Biochemist: The target is a helix-turn-helix domain-containing protein from Stenotrophomonas.

Target sequence: MPQPKTPATVYGKRLRSARVAKGWTQAQLAERIGMVDSVSGATRVSRYETGTHDPDPATAEALAEALGLPVAYFHATSDVLAEIILVVSQLPASKQRAALERIRELSPKKKEGMTQWD

Starting minibinder: NEEDEGLTEDEIIEDIANQIPSDVEVLAVKRAKKAKTGKSDEKAEKELIAAIKKKIKLLKKVGGKKALKYLIERLKEEKPDYVPFVKKLIKEVQ

Predicted starting complex, target first:
Amino acid sequence: MPQPKTPATVYGKRLRSARVAKGWTQAQLAERIGMVDSVSGATRVSRYETGTHDPDPATAEALAEALGLPVAYFHATSDVLAEIILVVSQLPASKQRAALERIRELSPKKKEGMTQWD
Amino acid sequence: NEEDEGLTEDEIIEDIANQIPSDVEVLAVKRAKKAKTGKSDEKAEKELIAAIKKKIKLLKKVGGKKALKYLIERLKEEKPDYVPFVKKLIKEVQ
Repeated sequence: MPQPKTPATVYGKRLRSARVAKGWTQAQLAERIGMVDSVSGATRVSRYETGTHDPDPATAEALAEALGLPVAYFHATSDVLAEIILVVSQLPASKQRAALERIRELSPKKKEGMTQWD
Repeated sequence: NEEDEGLTEDEIIEDIANQIPSDVEVLAVKRAKKAKTGKSDEKAEKELIAAIKKKIKLLKKVGGKKALKYLIERLKEEKPDYVPFVKKLIKEVQ
């Protein structure tokens, strides 16, 4: 019988969540990115999701494109950050800038009189 | 050196054991959407159930009853809610 697998990765967690949200099996995601053999493709996607293998950069871009998400989503270390990336990525650029300004209002203000370029 | 693409019995068993609960999760999401919206794709659900059964048959062919027990023990640890459904499908393919 198989031995215990490697620990799950952030990338693998995000990939599985995005795929399941689309209602796609691992085989269906593989077909979407051009993996012609559905058995081999499903296995590759499964291994990306469990963290057994990492996709190369071209494959990671294809997966992100198929799922309609920026590559950055898959590397978000917190669930809240991932959701922020997902929501903001779907906005037009002008609304992304407006969202950024709103988020900056939540940040602690710098002390007055401090400069970085003295 | 990189490992050859030839798979051991244990690697095949592990791959199938990971794919079955993933397919069940997709089925559960589809059923939850049906309950909430009233919309369903009966063909897609039937095909997904058939695909899960085919993977269970392959698991049994590769690793026998030990592999089926391995699948169930993993589900008890990771996805206990799936255990009754997968046991039902195991009975249906025997």

Structural biologist: The structures are computer models, and every effect on binding is predicted from them rather than measured.

Biochemist: The first trial is p.Asp10Lys, in the binder's first helix, where the aspartate rests against target Met1 and Pro2. Better binder, worse, or equivalent?

Structural biologist: Worse, by prediction, with no reliable pose. Reversing the charge may be unfavorable beside the target's amino terminus, which can itself be positive. The starting sequence remains the working design.

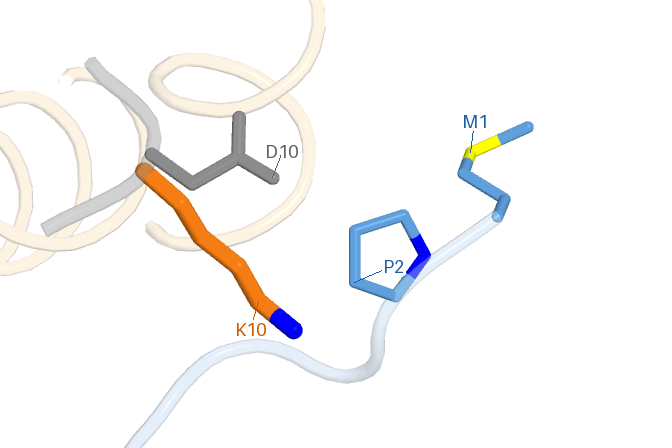
Binder p.Asp10Lys beside target Met1 and Pro2, with the old side chain gray, the new one orange and target residues blue. The close-ups each come from a single predicted structure, whose polar contacts are dashed; only those that persist from model to model count as bonds in the text.

Biochemist: Binder Val26, in helix 1, packs against target Gly23 and Trp24, and Lys66, in helix 3, against target Met1. What do p.Val26His and p.Lys66Leu together do to affinity?

Structural biologist: They lower predicted affinity sharply, and the placement becomes uncertain. A larger, polar histidine may fit poorly against that target loop, but either mutation could be responsible.

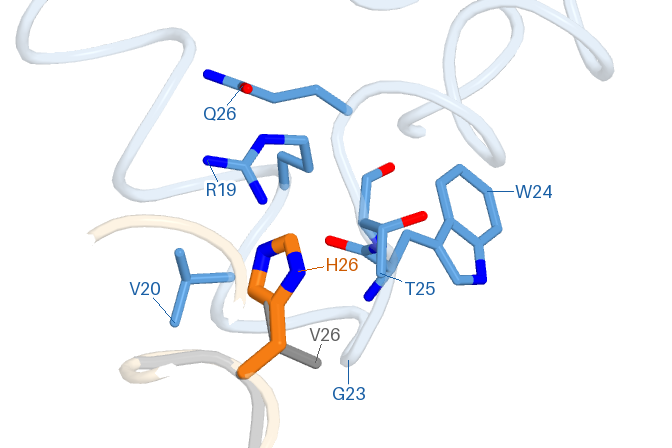
Binder p.Val26His, overlaid on the earlier pose, near target Gly23, Trp24 and Thr25.

Biochemist: Is p.Asp23Asn with p.Lys66Gln harmful or helpful? Asp23, in binder helix 1, only grazes target Thr25, while Lys66 has that Met1 contact.

Structural biologist: Harmful, in the models, which give no dependable complex. Both mutations trade a charge for a neutral, polar amide, and I can't separate their effects.

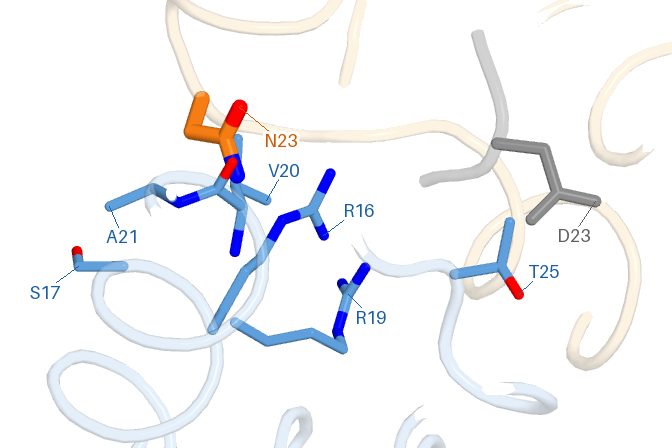
Binder p.Asp23Asn, overlaid on the earlier pose, near target Arg19, Val20 and Thr25.

Biochemist: Binder Leu7, in a loop, brushes target Arg47. Lys33, in helix 1, brushes target Ala21, and Tyr70, in helix 3, lies against target Met1 and Pro2. Does combining p.Leu7Phe, p.Lys33Arg and p.Tyr70His weaken binding?

Structural biologist: Yes, it is predicted to, and the pose is unresolved. Histidine offers methionine and proline less nonpolar surface than tyrosine does, which is one possible cause among three mutations.

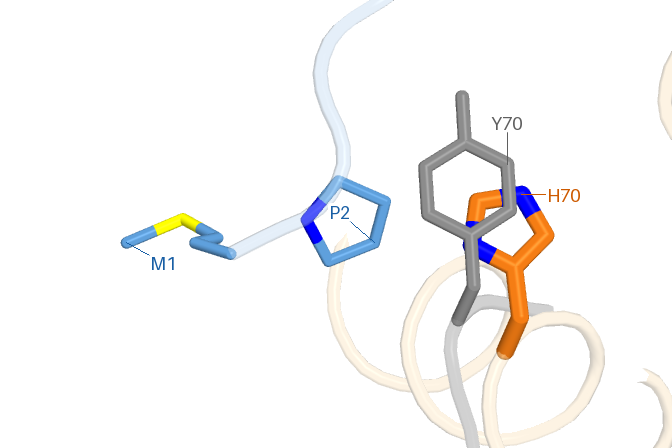
Binder p.Tyr70His beside target Met1 and Pro2.

Biochemist: In binder helix 1, Asn18 packs against target Thr50, while Gln19 contacts target Ala42 and hydrogen-bonds to Thr43. Would a variant with p.Asn18Tyr, p.Gln19Ile and p.Tyr70Val, the last beside target Met1 and Pro2, outcompete the working design?

Structural biologist: No, it is expected to lose, and it has no trustworthy pose. Isoleucine's side chain cannot make that hydrogen bond, tyrosine adds bulk at 18, and valine removes a ring at 70. Any of these might matter.

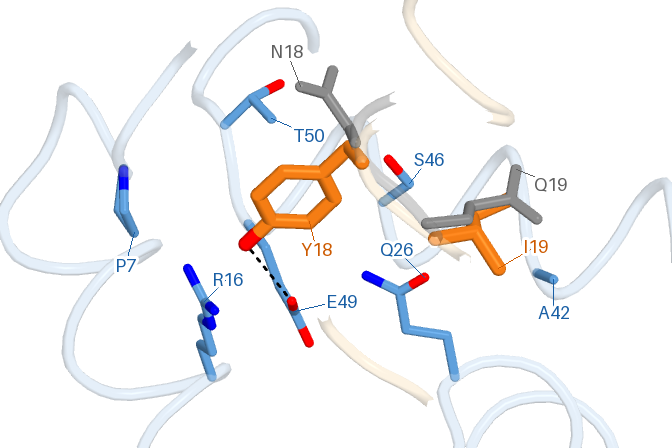
Binder p.Asn18Tyr and p.Gln19Ile near target Ala42, Ser46 and Thr50.

Biochemist: I'm deciding whether to order p.Asn18Gln alone, which alters the residue against target Thr50. Does it bind better or worse?

Structural biologist: Worse; predicted binding drops, with no clear placement. Glutamine keeps the amide and adds just one methylene, so I infer that this spot on the target helix suits a short side chain. That would also fit the tyrosine variant.

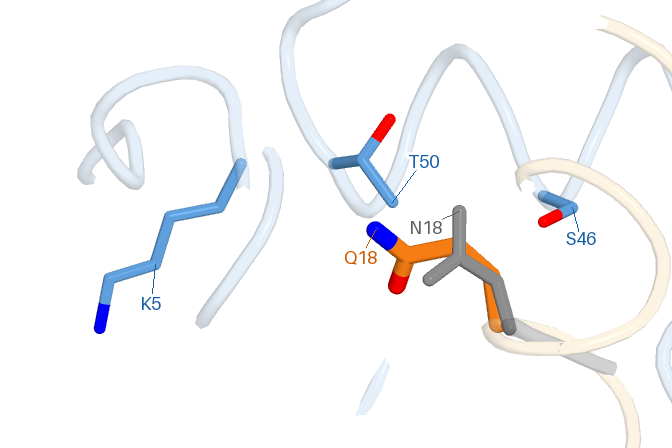
Binder p.Asn18Gln near target Lys5, Ser46 and Thr50.

Biochemist: Evaluate p.Glu25Tyr, p.Lys66Arg and p.Tyr70Leu together. Glu25, in binder helix 1, leans on target Val20, and the other two cover the target's first residues.

Structural biologist: A much worse binder, by prediction, without a credible pose. Removing an acid near an arginine-rich target face could hurt. Every variant changing Lys66 or Tyr70 has also lost, but always with other mutations present.

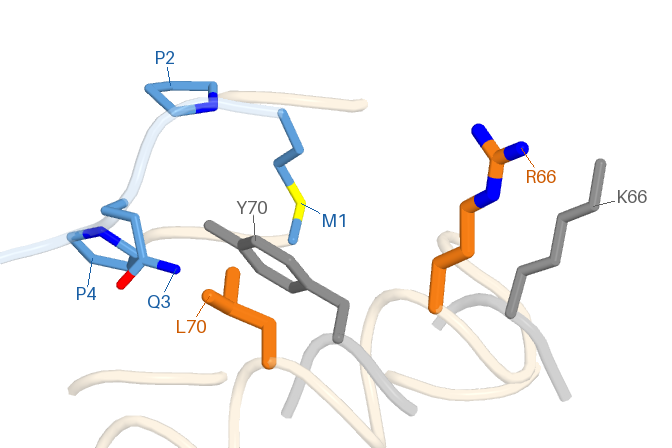
Binder p.Tyr70Leu and p.Lys66Arg near target Met1, Pro2, Gln3 and Pro4.

Biochemist: Binder Ser22, in helix 1, hydrogen-bonds to target Arg19, and Leu48, in helix 2, just reaches target Thr25. What do p.Ser22Asp and p.Leu48Phe do to affinity?

Structural biologist: They lower it in the prediction, and the docking is uncertain. Aspartate beside arginine sounds attractive, but it may not reproduce the small hydroxyl's geometry. Alternatively, phenylalanine may crowd its surroundings.

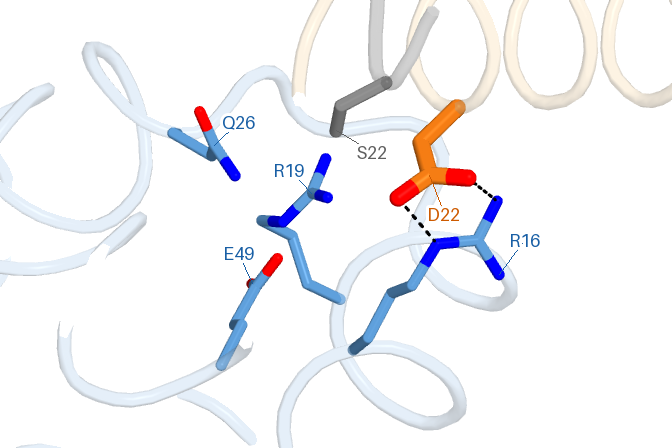
Binder p.Ser22Asp near target Arg16, Arg19, Gln26 and Glu49.

Biochemist: Is the combination of p.Asp23Leu, p.Lys33Glu and p.Ile56Leu harmful or helpful? Binder Asp23 and Lys33 skim target Thr25 and Ala21, respectively, and Ile56, in helix 2, has no stable target contact.

Structural biologist: Helpful, with a large predicted gain, so all three enter the working design. Leu23 now packs against target Thr25, while Glu33 and Leu56 make no lasting contact. Binder Gln19 loses target Ala42, and binder Lys30 loses its hydrogen bond to the target's Gly23 backbone. Leucine may offer threonine's methyl group a nonpolar partner that neither aspartate nor asparagine supplies, though no variant isolates it.

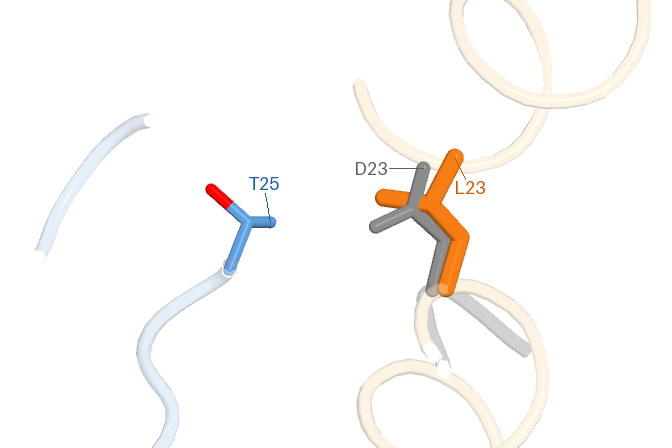
Binder p.Asp23Leu beside target Thr25.

Biochemist: In this working design, Asp10 contacts target Met1 and Pro2 and hydrogen-bonds to the Met1 backbone. Binder Leu7 grazes target Arg47, and Glu11, in helix 1, has no steady partner. Do p.Leu7Met, p.Asp10Tyr and p.Glu11Met weaken binding?

Structural biologist: Yes, severely, according to the models, which settle on no pose. Tyrosine, like lysine earlier, may disrupt the aspartate's fit at the target's amino terminus. The other two mutations could contribute.

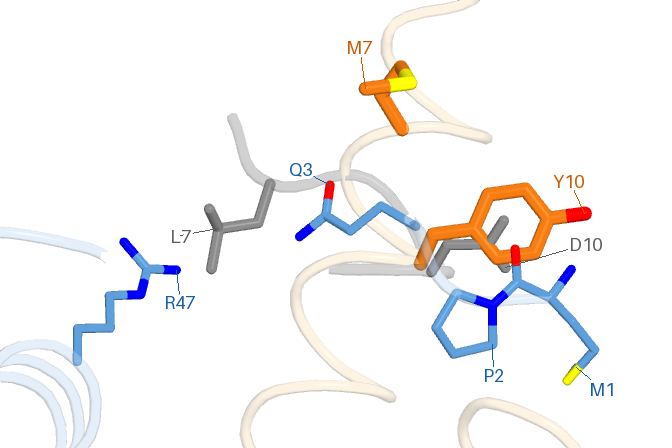
Binder p.Asp10Tyr and p.Leu7Met, overlaid on the earlier pose, near target Met1, Pro2, Gln3 and Arg47.

Biochemist: Neither Glu11 nor Lys79, in a binder loop, consistently touches the target. Would p.Glu11Asp with p.Lys79Asn outcompete the working design?

Structural biologist: No, it is predicted to lose. Neither new residue makes steady contact, although binder Glu25 gains a salt bridge to target Arg16. The contacts don't explain the decline.

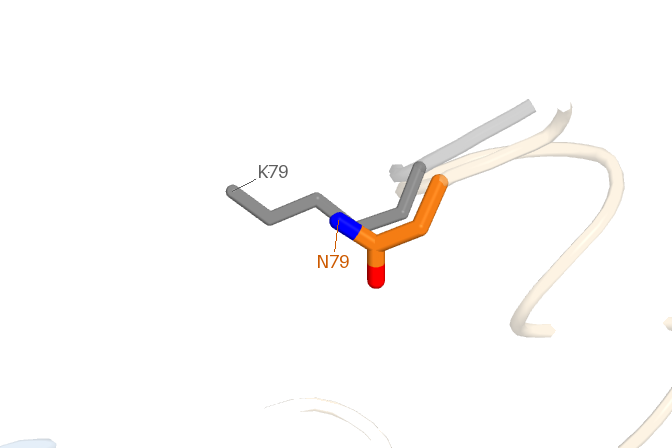
Binder p.Lys79Asn, with no target residue close enough to draw.

Biochemist: Suppose I order p.Asn18Gln with p.Glu78Asp. Binder Asn18 sits against target Thr50, and Glu78, in helix 3, lightly touches target Lys5. Better or worse binding?

Structural biologist: Far worse, as modelled, with no convincing pose. Gln18 was already unfavorable alone in the starting design. The shorter acid at 78 may reach the lysine less easily, but its share is unknown.

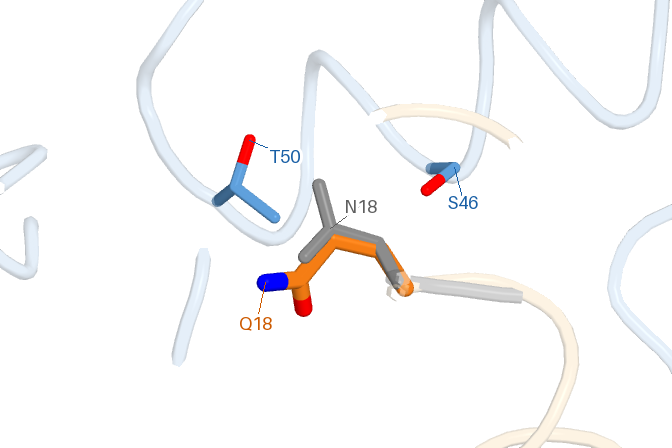
Binder p.Asn18Gln near target Ser46 and Thr50.

Biochemist: Evaluate p.Ile12Val. This isoleucine, in binder helix 1, has no stable contact with the target.

Structural biologist: A far worse binder, computationally, and its placement is unreliable. Target contacts offer no explanation. Perhaps the missing carbon loosens the binder's own packing and unsettles the helix that carries most of the interface.

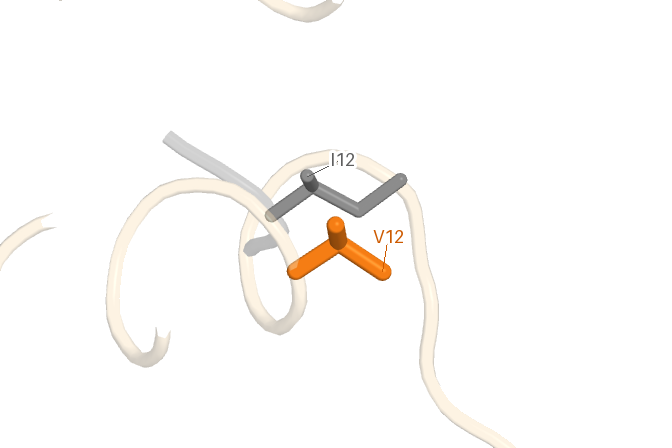
Binder p.Ile12Val, with no target residue close enough to draw.

Biochemist: What does p.Lys79Phe do to affinity? That loop lysine has no regular target partner.

Structural biologist: It raises predicted affinity and joins the working design. Phe79 makes no steady target contact either, and binder Arg74 now lies near target Lys5, a pairing of like charges, so the contacts don't explain the gain. Since the asparagine variant lost, the ring may matter more than removing the charge, though that trial also changed position 11.

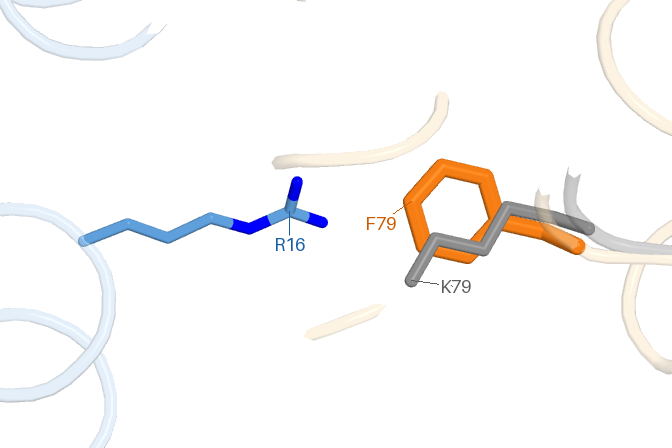
Binder p.Lys79Phe with target Arg16.

Biochemist: Are p.Pro21Leu, in binder helix 1, and p.Leu75Val, in helix 3, harmful or helpful together? Neither original residue holds a contact with the target.

Structural biologist: Helpful, by prediction, and both are carried forward. Neither new residue engages the target steadily. Binder Asp15 stops packing against target Thr43, and binder Val26 leaves target Trp24 and Thr25. Replacing proline restores a backbone NH and could regularize the binding helix, but Val75 may contribute too.

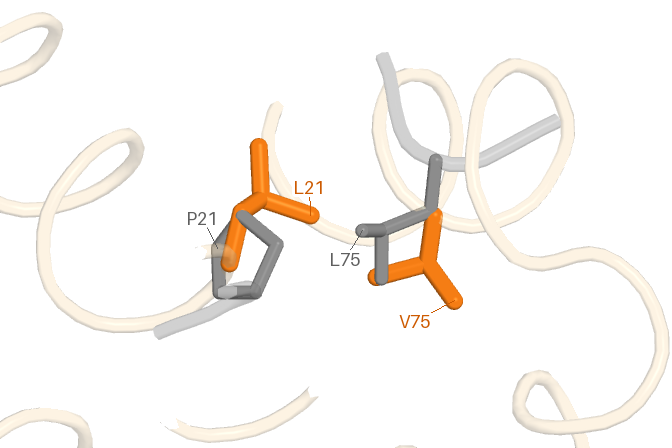
Binder p.Pro21Leu and p.Leu75Val, with no target residue close enough to draw.

Biochemist: Binder Glu78 makes only glancing contact with target Lys5. Does p.Glu78His weaken binding?

Structural biologist: Yes, the predicted loss is large. His78 has no steady target contact, binder Glu14 now packs against target Lys5, and binder Gln19 loses target Ser46. Taken with the aspartate variant, this suggests that a long acidic side chain suits this position, perhaps by offsetting nearby positive charge.

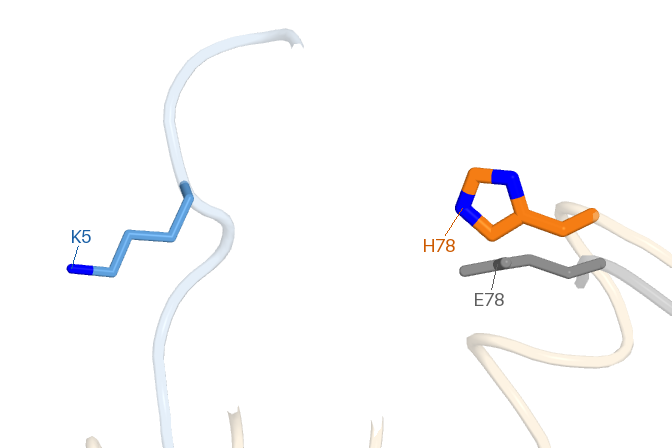
Binder p.Glu78His near target Lys5.

Biochemist: Which design comes out best overall?

Structural biologist: The one carrying p.Pro21Leu, p.Asp23Leu, p.Lys33Glu, p.Ile56Leu, p.Leu75Val and p.Lys79Phe. It is predicted to bind far better than the start, with a confidently modelled interface.

Final sequence: NEEDEGLTEDEIIEDIANQILSLVEVLAVKRAEKAKTGKSDEKAEKELIAAIKKKLKLLKKVGGKKALKYLIERVKEEFPDYVPFVKKLIKEVQ

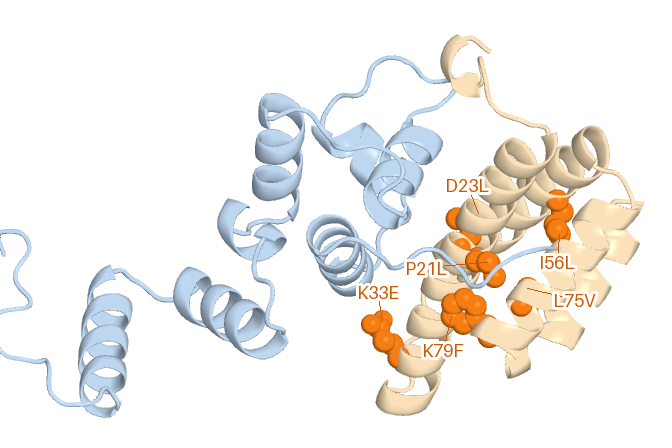
The final complex, with the target pale blue, the binder pale orange and side chains that differ from the start as orange spheres.

Biochemist: So what does this target want from a binder?

Structural biologist: The predictions favor an interface carried mostly by binder helix 1, with acids meeting the target's arginines. Binder Asp15 and the loop residue Asp4 form salt bridges with target Arg47, and binder Glu25 forms one with target Arg16.

They favor polar side chains in between: a short Asn18 against target Thr50, Gln19 hydrogen-bonding to target Thr43 and packing against Ser46, and a small Ser22 hydrogen-bonding to target Arg19 and Gln26. Nonpolar packing completes the surface, with binder Leu23 on target Thr25, and binder Val29 joining Glu25 on target Val20.

Away from those contacts, the models favor Phe79 and the pairing of Leu21 with Val75, possibly through the binder's own structure. The clearest things to avoid, each unfavorable alone in the predictions, are lysine at binder position 10, shortening Ile12 to valine, lengthening Asn18 to glutamine, and replacing Glu78 with histidine.